# Editing a nanobody against a plasmid stabilization protein

The target is a plasmid stabilization protein from unclassified Acidobacteriota, possibly a single domain of it.

Target sequence: MNVSEPASLELTEAVRWYEERRPGWGSRLFDSVTDALTLIEAYSEIGSVRQGPFSARQFRVRGFPYVIVYRVRSDDIYVVAVAHTSRRPGYWSHRD

Starting nanobody, numbered sequentially along the chain: QVQLVESGGGLVQAGGSLRLSCAASGFKFILDAQGWYRQAPGKEREFVAAIVPLLDRTYYADSVKGRFTISRDNAKNTVYLQMNSLKPEDTAVYYCAVIRFRRPPDLSSALYWGQGTQVTVSS

A model of the two together, with the target as the first chain:
């Protein structure tokens, strides 16, 4: 599994934002994201297929307003975004 | 290209201390943990310690808990391993690694390796 740099930055910003507001909540978000990534790695088709020009899938982060946007590639799983649900749908669609 | 450069190894008497450093270049480790593995002569490479940068969350092998401390300088992208109360059994080549953020880290979780630095603890 490979996590893109934009997705890494999105997660970093989210973790910092929650931790600054309430100690321990950034840690909870991180754990919920890693649980989601573990499930995606074990069950690559667990996420819902998105409408669009490439086979992106979405999987919800439990307990937080985030989704994991990922593609199943021939040799790996590629995480495109850690997207807040309030963001424009498909804002990450230009990402490789 | 990703490079991990270890330093600080050497020879020390039992009960002594060493501090290892691992400077990273060629990437930004926002998500992945950084840590240390070691390999003694004739043995398999084993996990020692890791730190998750986002959380300052640390992990230690049972054999080093209470004696070793891992820390990170985010500005320098450098990880340190402070090794105290060293024993002859700690003699090994110590490898810096970038580790997938998953727990517990194992050898298959390592994405990148350093060249290694020798630590020798004499009795």

All structures here are computed, and every effect on binding is a prediction from how a modelled interface scored, not a measurement.

## CDR1 and the target's N-terminal region

The first variant carried F29N/I30A. In the starting nanobody, F29 had no lasting contact with the target, while I30 lay against target T12. The variant scored far above the start and became the parent for further edits. N29 now touched target V3, and the backbone of A30 hydrogen-bonded to target S8. Binder F27 also reached target E5, binder L31 traded target V3 for L37, and binder R103 met target D31. Smaller side chains may have let CDR1 settle against the helix, though neither edit can be credited alone.

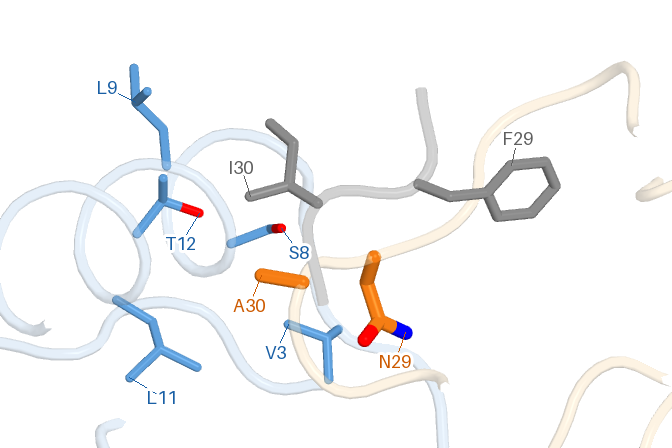
F29N/I30A near target V3, S8 and T12, with old side chains in gray, new ones in orange and target residues in blue. Dashes in these pictures mark polar contacts in a single prediction; some don't hold up in repeat predictions, and the text doesn't count them.

N29I replaced the asparagine that rested on target V3. It scored far below the parent, and no reliable binding pose emerged. Isoleucine might seem a natural partner for valine, but the loop may depend on asparagine's polarity or its tolerance of unusual backbone angles.

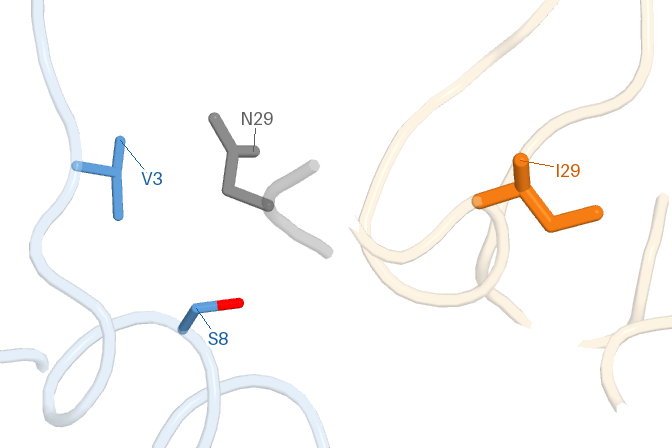
N29I laid onto the parent's pose, beside target V3 and S8.

## CDR2, CDR3 and the helical face

L54V shortened a CDR2 leucine that sat against target T12, V15 and F30. The score fell far below the parent's. Valine kept all three partners and binder L55 gained target V15, but binder F27 lost target E5. The shorter, β-branched side chain probably filled the site less snugly.

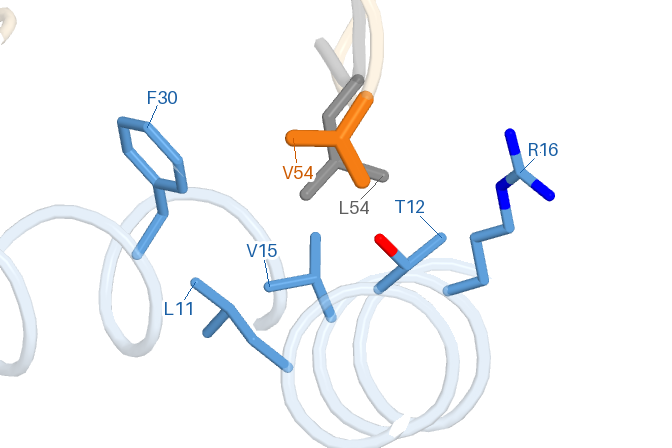
L54V among target T12, V15 and F30.

F27L/R57L changed two loops. Binder F27 had touched target E5 and S8, while binder R57 hydrogen-bonded to target S27 and formed a salt bridge with target D31. This variant scored far below the parent and could not be placed with confidence. Leucine offers neither a flat ring nor a charge, and either loss could have been responsible.

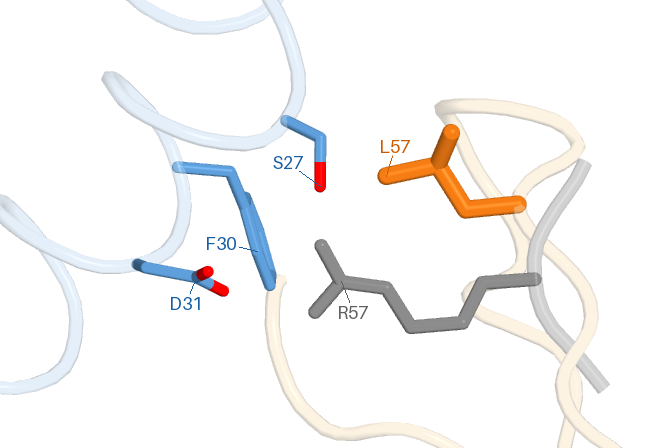
R57L near target S27, F30 and D31.

R103V removed a CDR3 arginine that formed salt bridges with target D31 and D35. It scored below the parent. V103 touched target T34 instead, and the pose shifted. Binder L31, L55 and R57 found new contacts, but F27, N29 and A30 lost theirs with target E5, V3 and S8. The charge pairing may have helped set the nanobody's orientation.

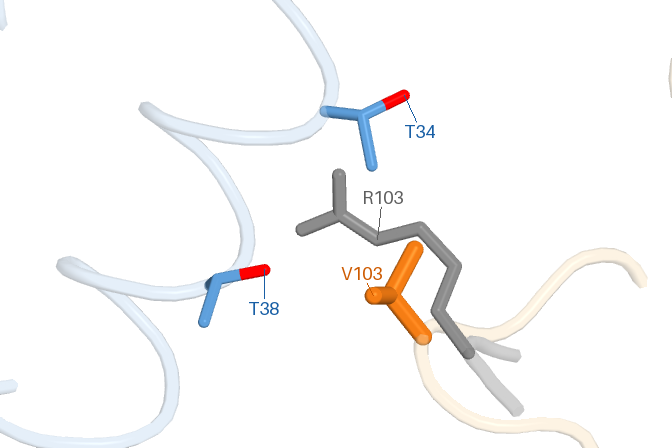
R103V near target T34 and T38, with the parent laid onto the new pose.

L54F put an aromatic ring where leucine met target T12, V15 and F30. The result was far below the parent. Phenylalanine touched the same residues, so the contacts alone did not explain the drop. Together with L54V, it suggested a site that suits leucine's particular size and shape.

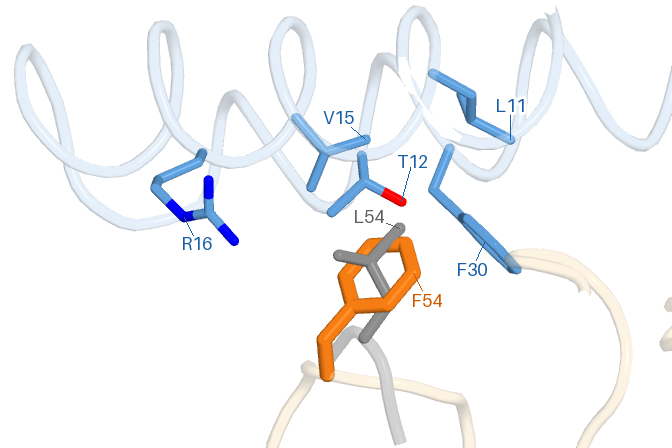
L54F among target T12, V15 and F30.

L54F/F101L paired that CDR2 edit with a change to binder F101, which lay against target M1, T34 and L37. The pair scored far below the parent, with no dependable pose. Since L54F had already been costly alone, this said little about leucine at 101.

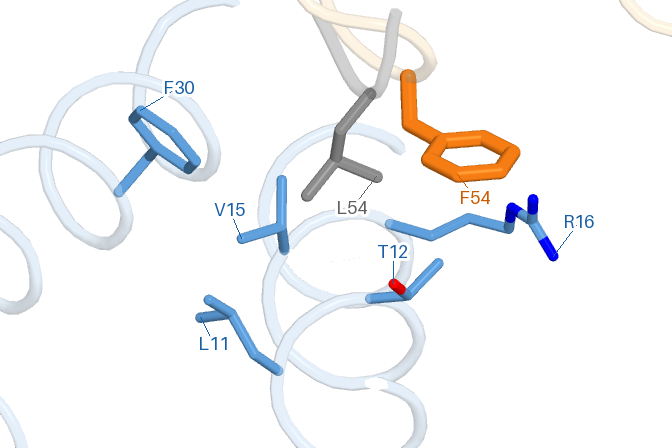
L54F from the double variant, near target T12, V15 and F30.

R100S took away a CDR3 arginine that formed a salt bridge with target E41. This variant scored above the parent and replaced it. Serine made no persistent target contact, while binder F27 gained target S4. Binder R102 also paired with target E41, so a second arginine may have been redundant or crowded the loop. A modelled salt bridge is not always worth keeping.

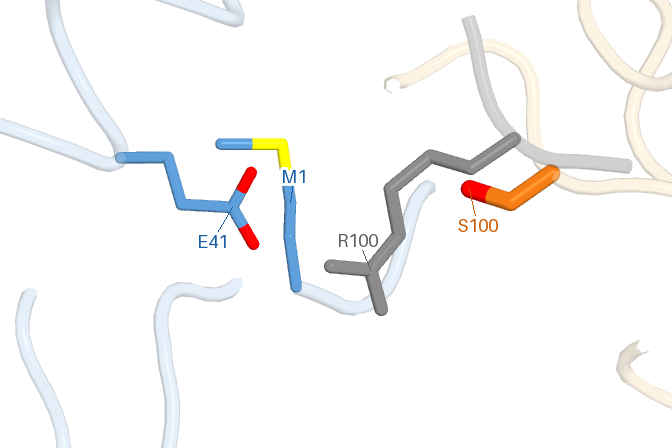
R100S near target M1 and E41.

L55V trimmed a CDR2 leucine touching target S27 and F30. It scored about level with the parent, which was retained. Valine still reached target F30 but no longer S27, suggesting that the latter contact contributed little.

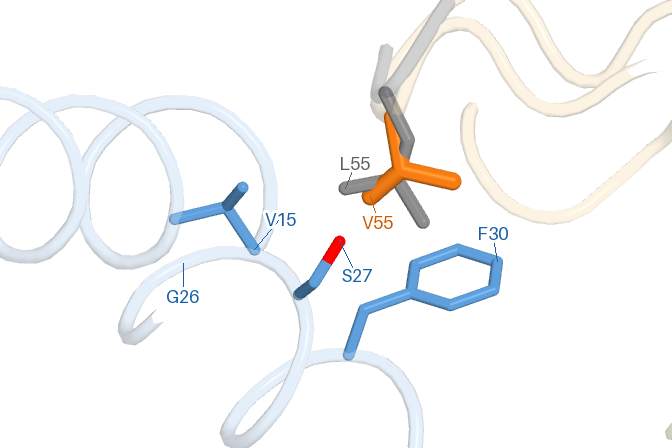
L55V beside target S27 and F30.

## Around target F30 and the neighbouring helices

In L31V/R102L, the edited binder residues were L31, which touched target L11 and F30, and R102, the partner of target E41. The variant landed far below the parent. V31 reached only target L11, L102 merely grazed target T34, and binder F27 lost target S4, E5 and S8. Reduced hydrophobic packing and the loss of the remaining salt bridge to E41 were both plausible causes.

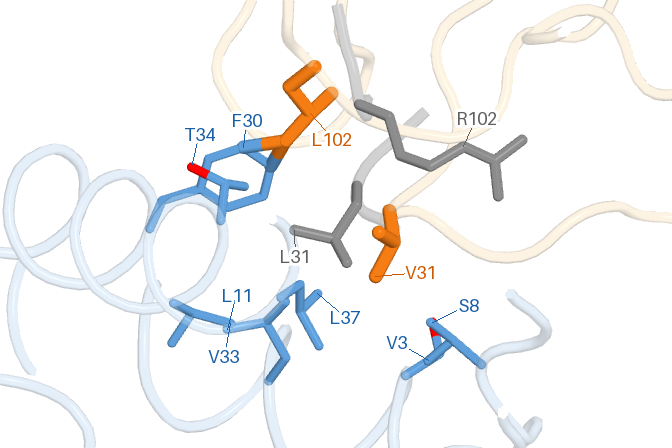
L31V/R102L with target L11, F30 and T34.

N29L/V52Q altered the binder residues resting on target V3 and F30, respectively. It scored below the parent. L29 left V3 and only brushed target S8, Q52 stayed against F30, and binder F27 again lost its three partners. The result echoed N29I, but a polar amide beside the target's ring could also have contributed.

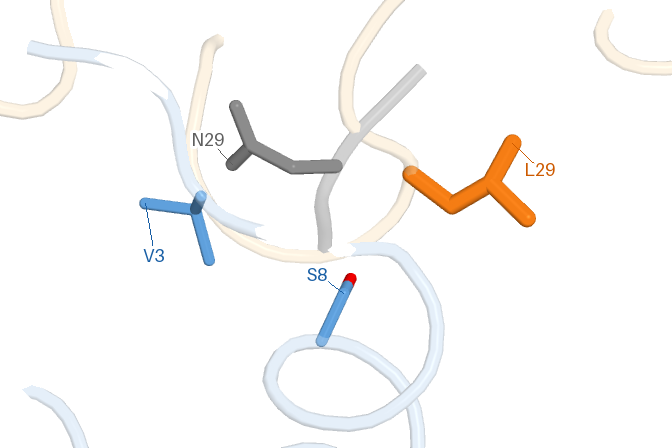
N29L near target V3 and S8.

F27I/L31I placed isoleucine at two CDR1 positions. Binder F27 had covered target S4, E5 and S8, and binder L31 had spanned target L11 and F30. The score came in far below the parent's. I27 held no stable contact and I31 kept only F30, although binder A30 and F101 gained packing against target S8 and T38. Both edits preserved hydrophobicity, so shape was the likelier problem.

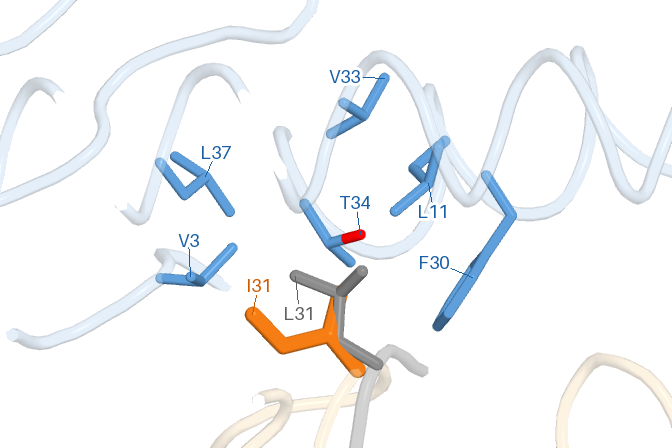
L31I near target L11 and F30.

V52N swapped the CDR2 valine against target F30 for a polar residue of similar size. It scored below the parent. Asparagine still touched the ring, while binder F27 lost target S4. As may have happened with V52Q, covering an amide without giving it a hydrogen-bond partner probably carried a cost.

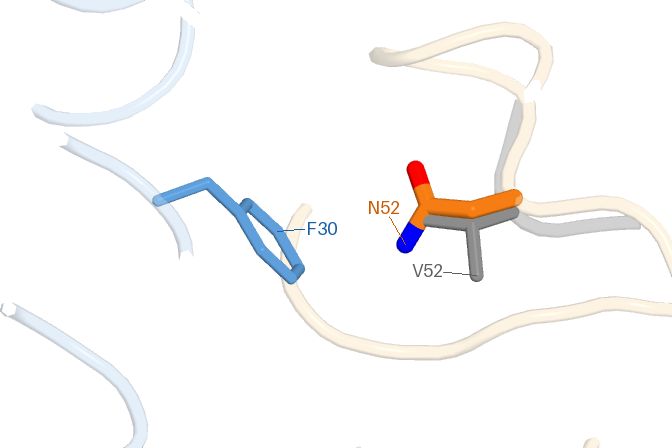
V52N beside target F30.

L31D/L55I changed two binder leucines that both touched target F30, with L31 also meeting target L11 and L55 meeting target S27. This variant scored far below the parent, and its pose was uncertain. A carboxylate in a hydrophobic patch was the likelier culprit, given that position 55 had tolerated valine, but the edits were not tested separately.

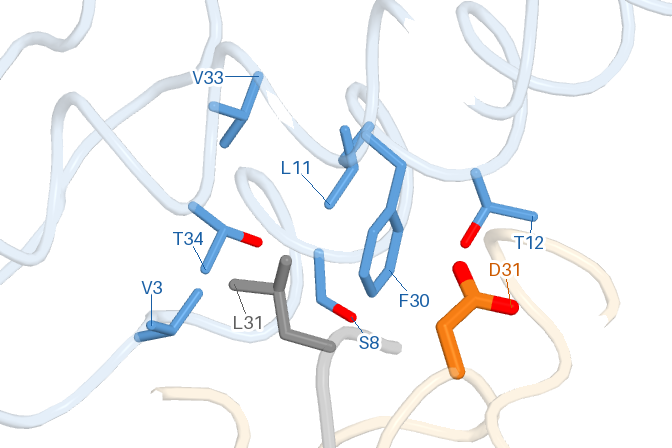
L31D laid onto the parent's pose, near target L11 and F30.

## The N-terminal end of the interface

A30R enlarged the CDR1 alanine whose backbone hydrogen-bonded to target S8. It scored far below the parent. The hydrogen bond survived and binder K28 reached target E5, but binder F27 lost target S4, E5 and S8. The long side chain may have displaced the loop, consistent with the earlier gain when isoleucine left this position.

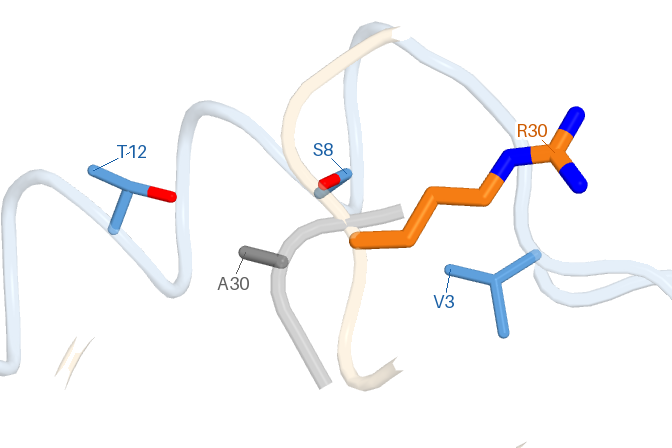
A30R near target V3, S8 and T12.

K28I/F101W edited a CDR1 lysine with no regular target contact and the CDR3 phenylalanine against target M1, T34 and L37. The variant scored above the parent and was carried forward. I28 likewise stayed off the target, W101 kept the same three partners, and binder F27 lost only target S4. The larger indole may have covered the patch more fully, or isoleucine may have steadied CDR1; the pair could not distinguish these.

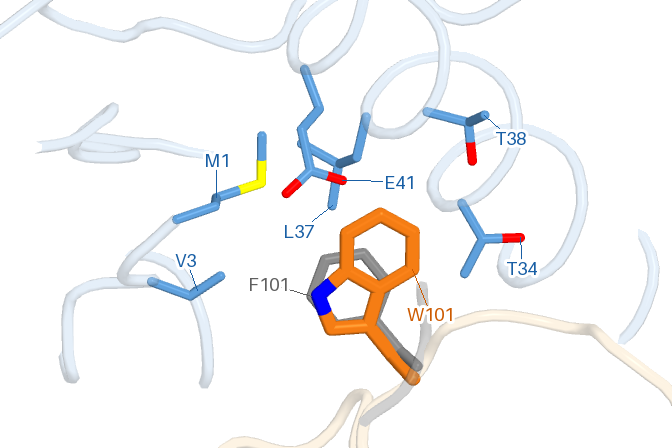
F101W among target M1, T34 and L37.

## What this target wants from a binder

The best design carried K28I/F29N/I30A/R100S/F101W. It scored far above the start, with a confidently predicted interface.

Its sequence: QVQLVESGGGLVQAGGSLRLSCAASGFINALDAQGWYRQAPGKEREFVAAIVPLLDRTYYADSVKGRFTISRDNAKNTVYLQMNSLKPEDTAVYYCAVISWRRPPDLSSALYWGQGTQVTVSS

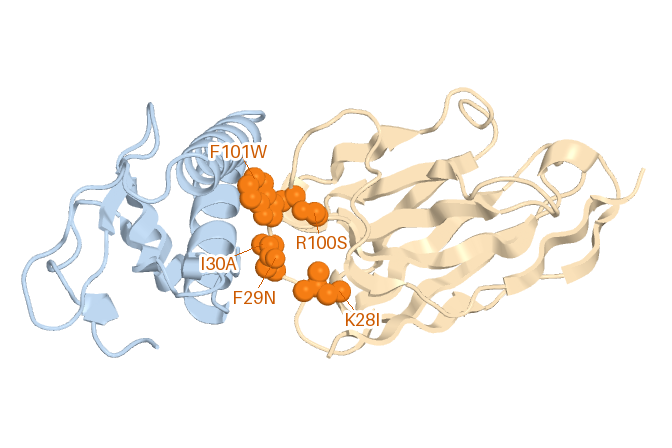
The final complex, with the target in pale blue, the binder in pale orange and side chains that differ from the start as orange spheres.

The predictions favor a closely fitted hydrophobic cluster around target F30, extending to target L11, T12 and V15. On the binder, this means leucine at 31 and 54 and valine at 52, with either leucine or valine at 55. A large aromatic at binder 101 covers target M1, T34 and L37.

Along the target's N-terminal region, the models prefer phenylalanine at binder 27 against E5 and S8, asparagine at 29 beside V3, and a small residue at 30, whose backbone bonds to S8. Around the edges, they favor keeping binder R57 for target S27 and D31 and binder R102 for target E41, although neither was edited alone. Arginine also outscored valine at binder 103, whereas serine outscored arginine at 100.

The predictions argue against polar or charged side chains in the hydrophobic cluster, bulk at binder 30, and large hydrophobic residues at 29. Even conservative swaps at binder 54 scored poorly, so touching the same target residues is no guarantee of the same predicted binding.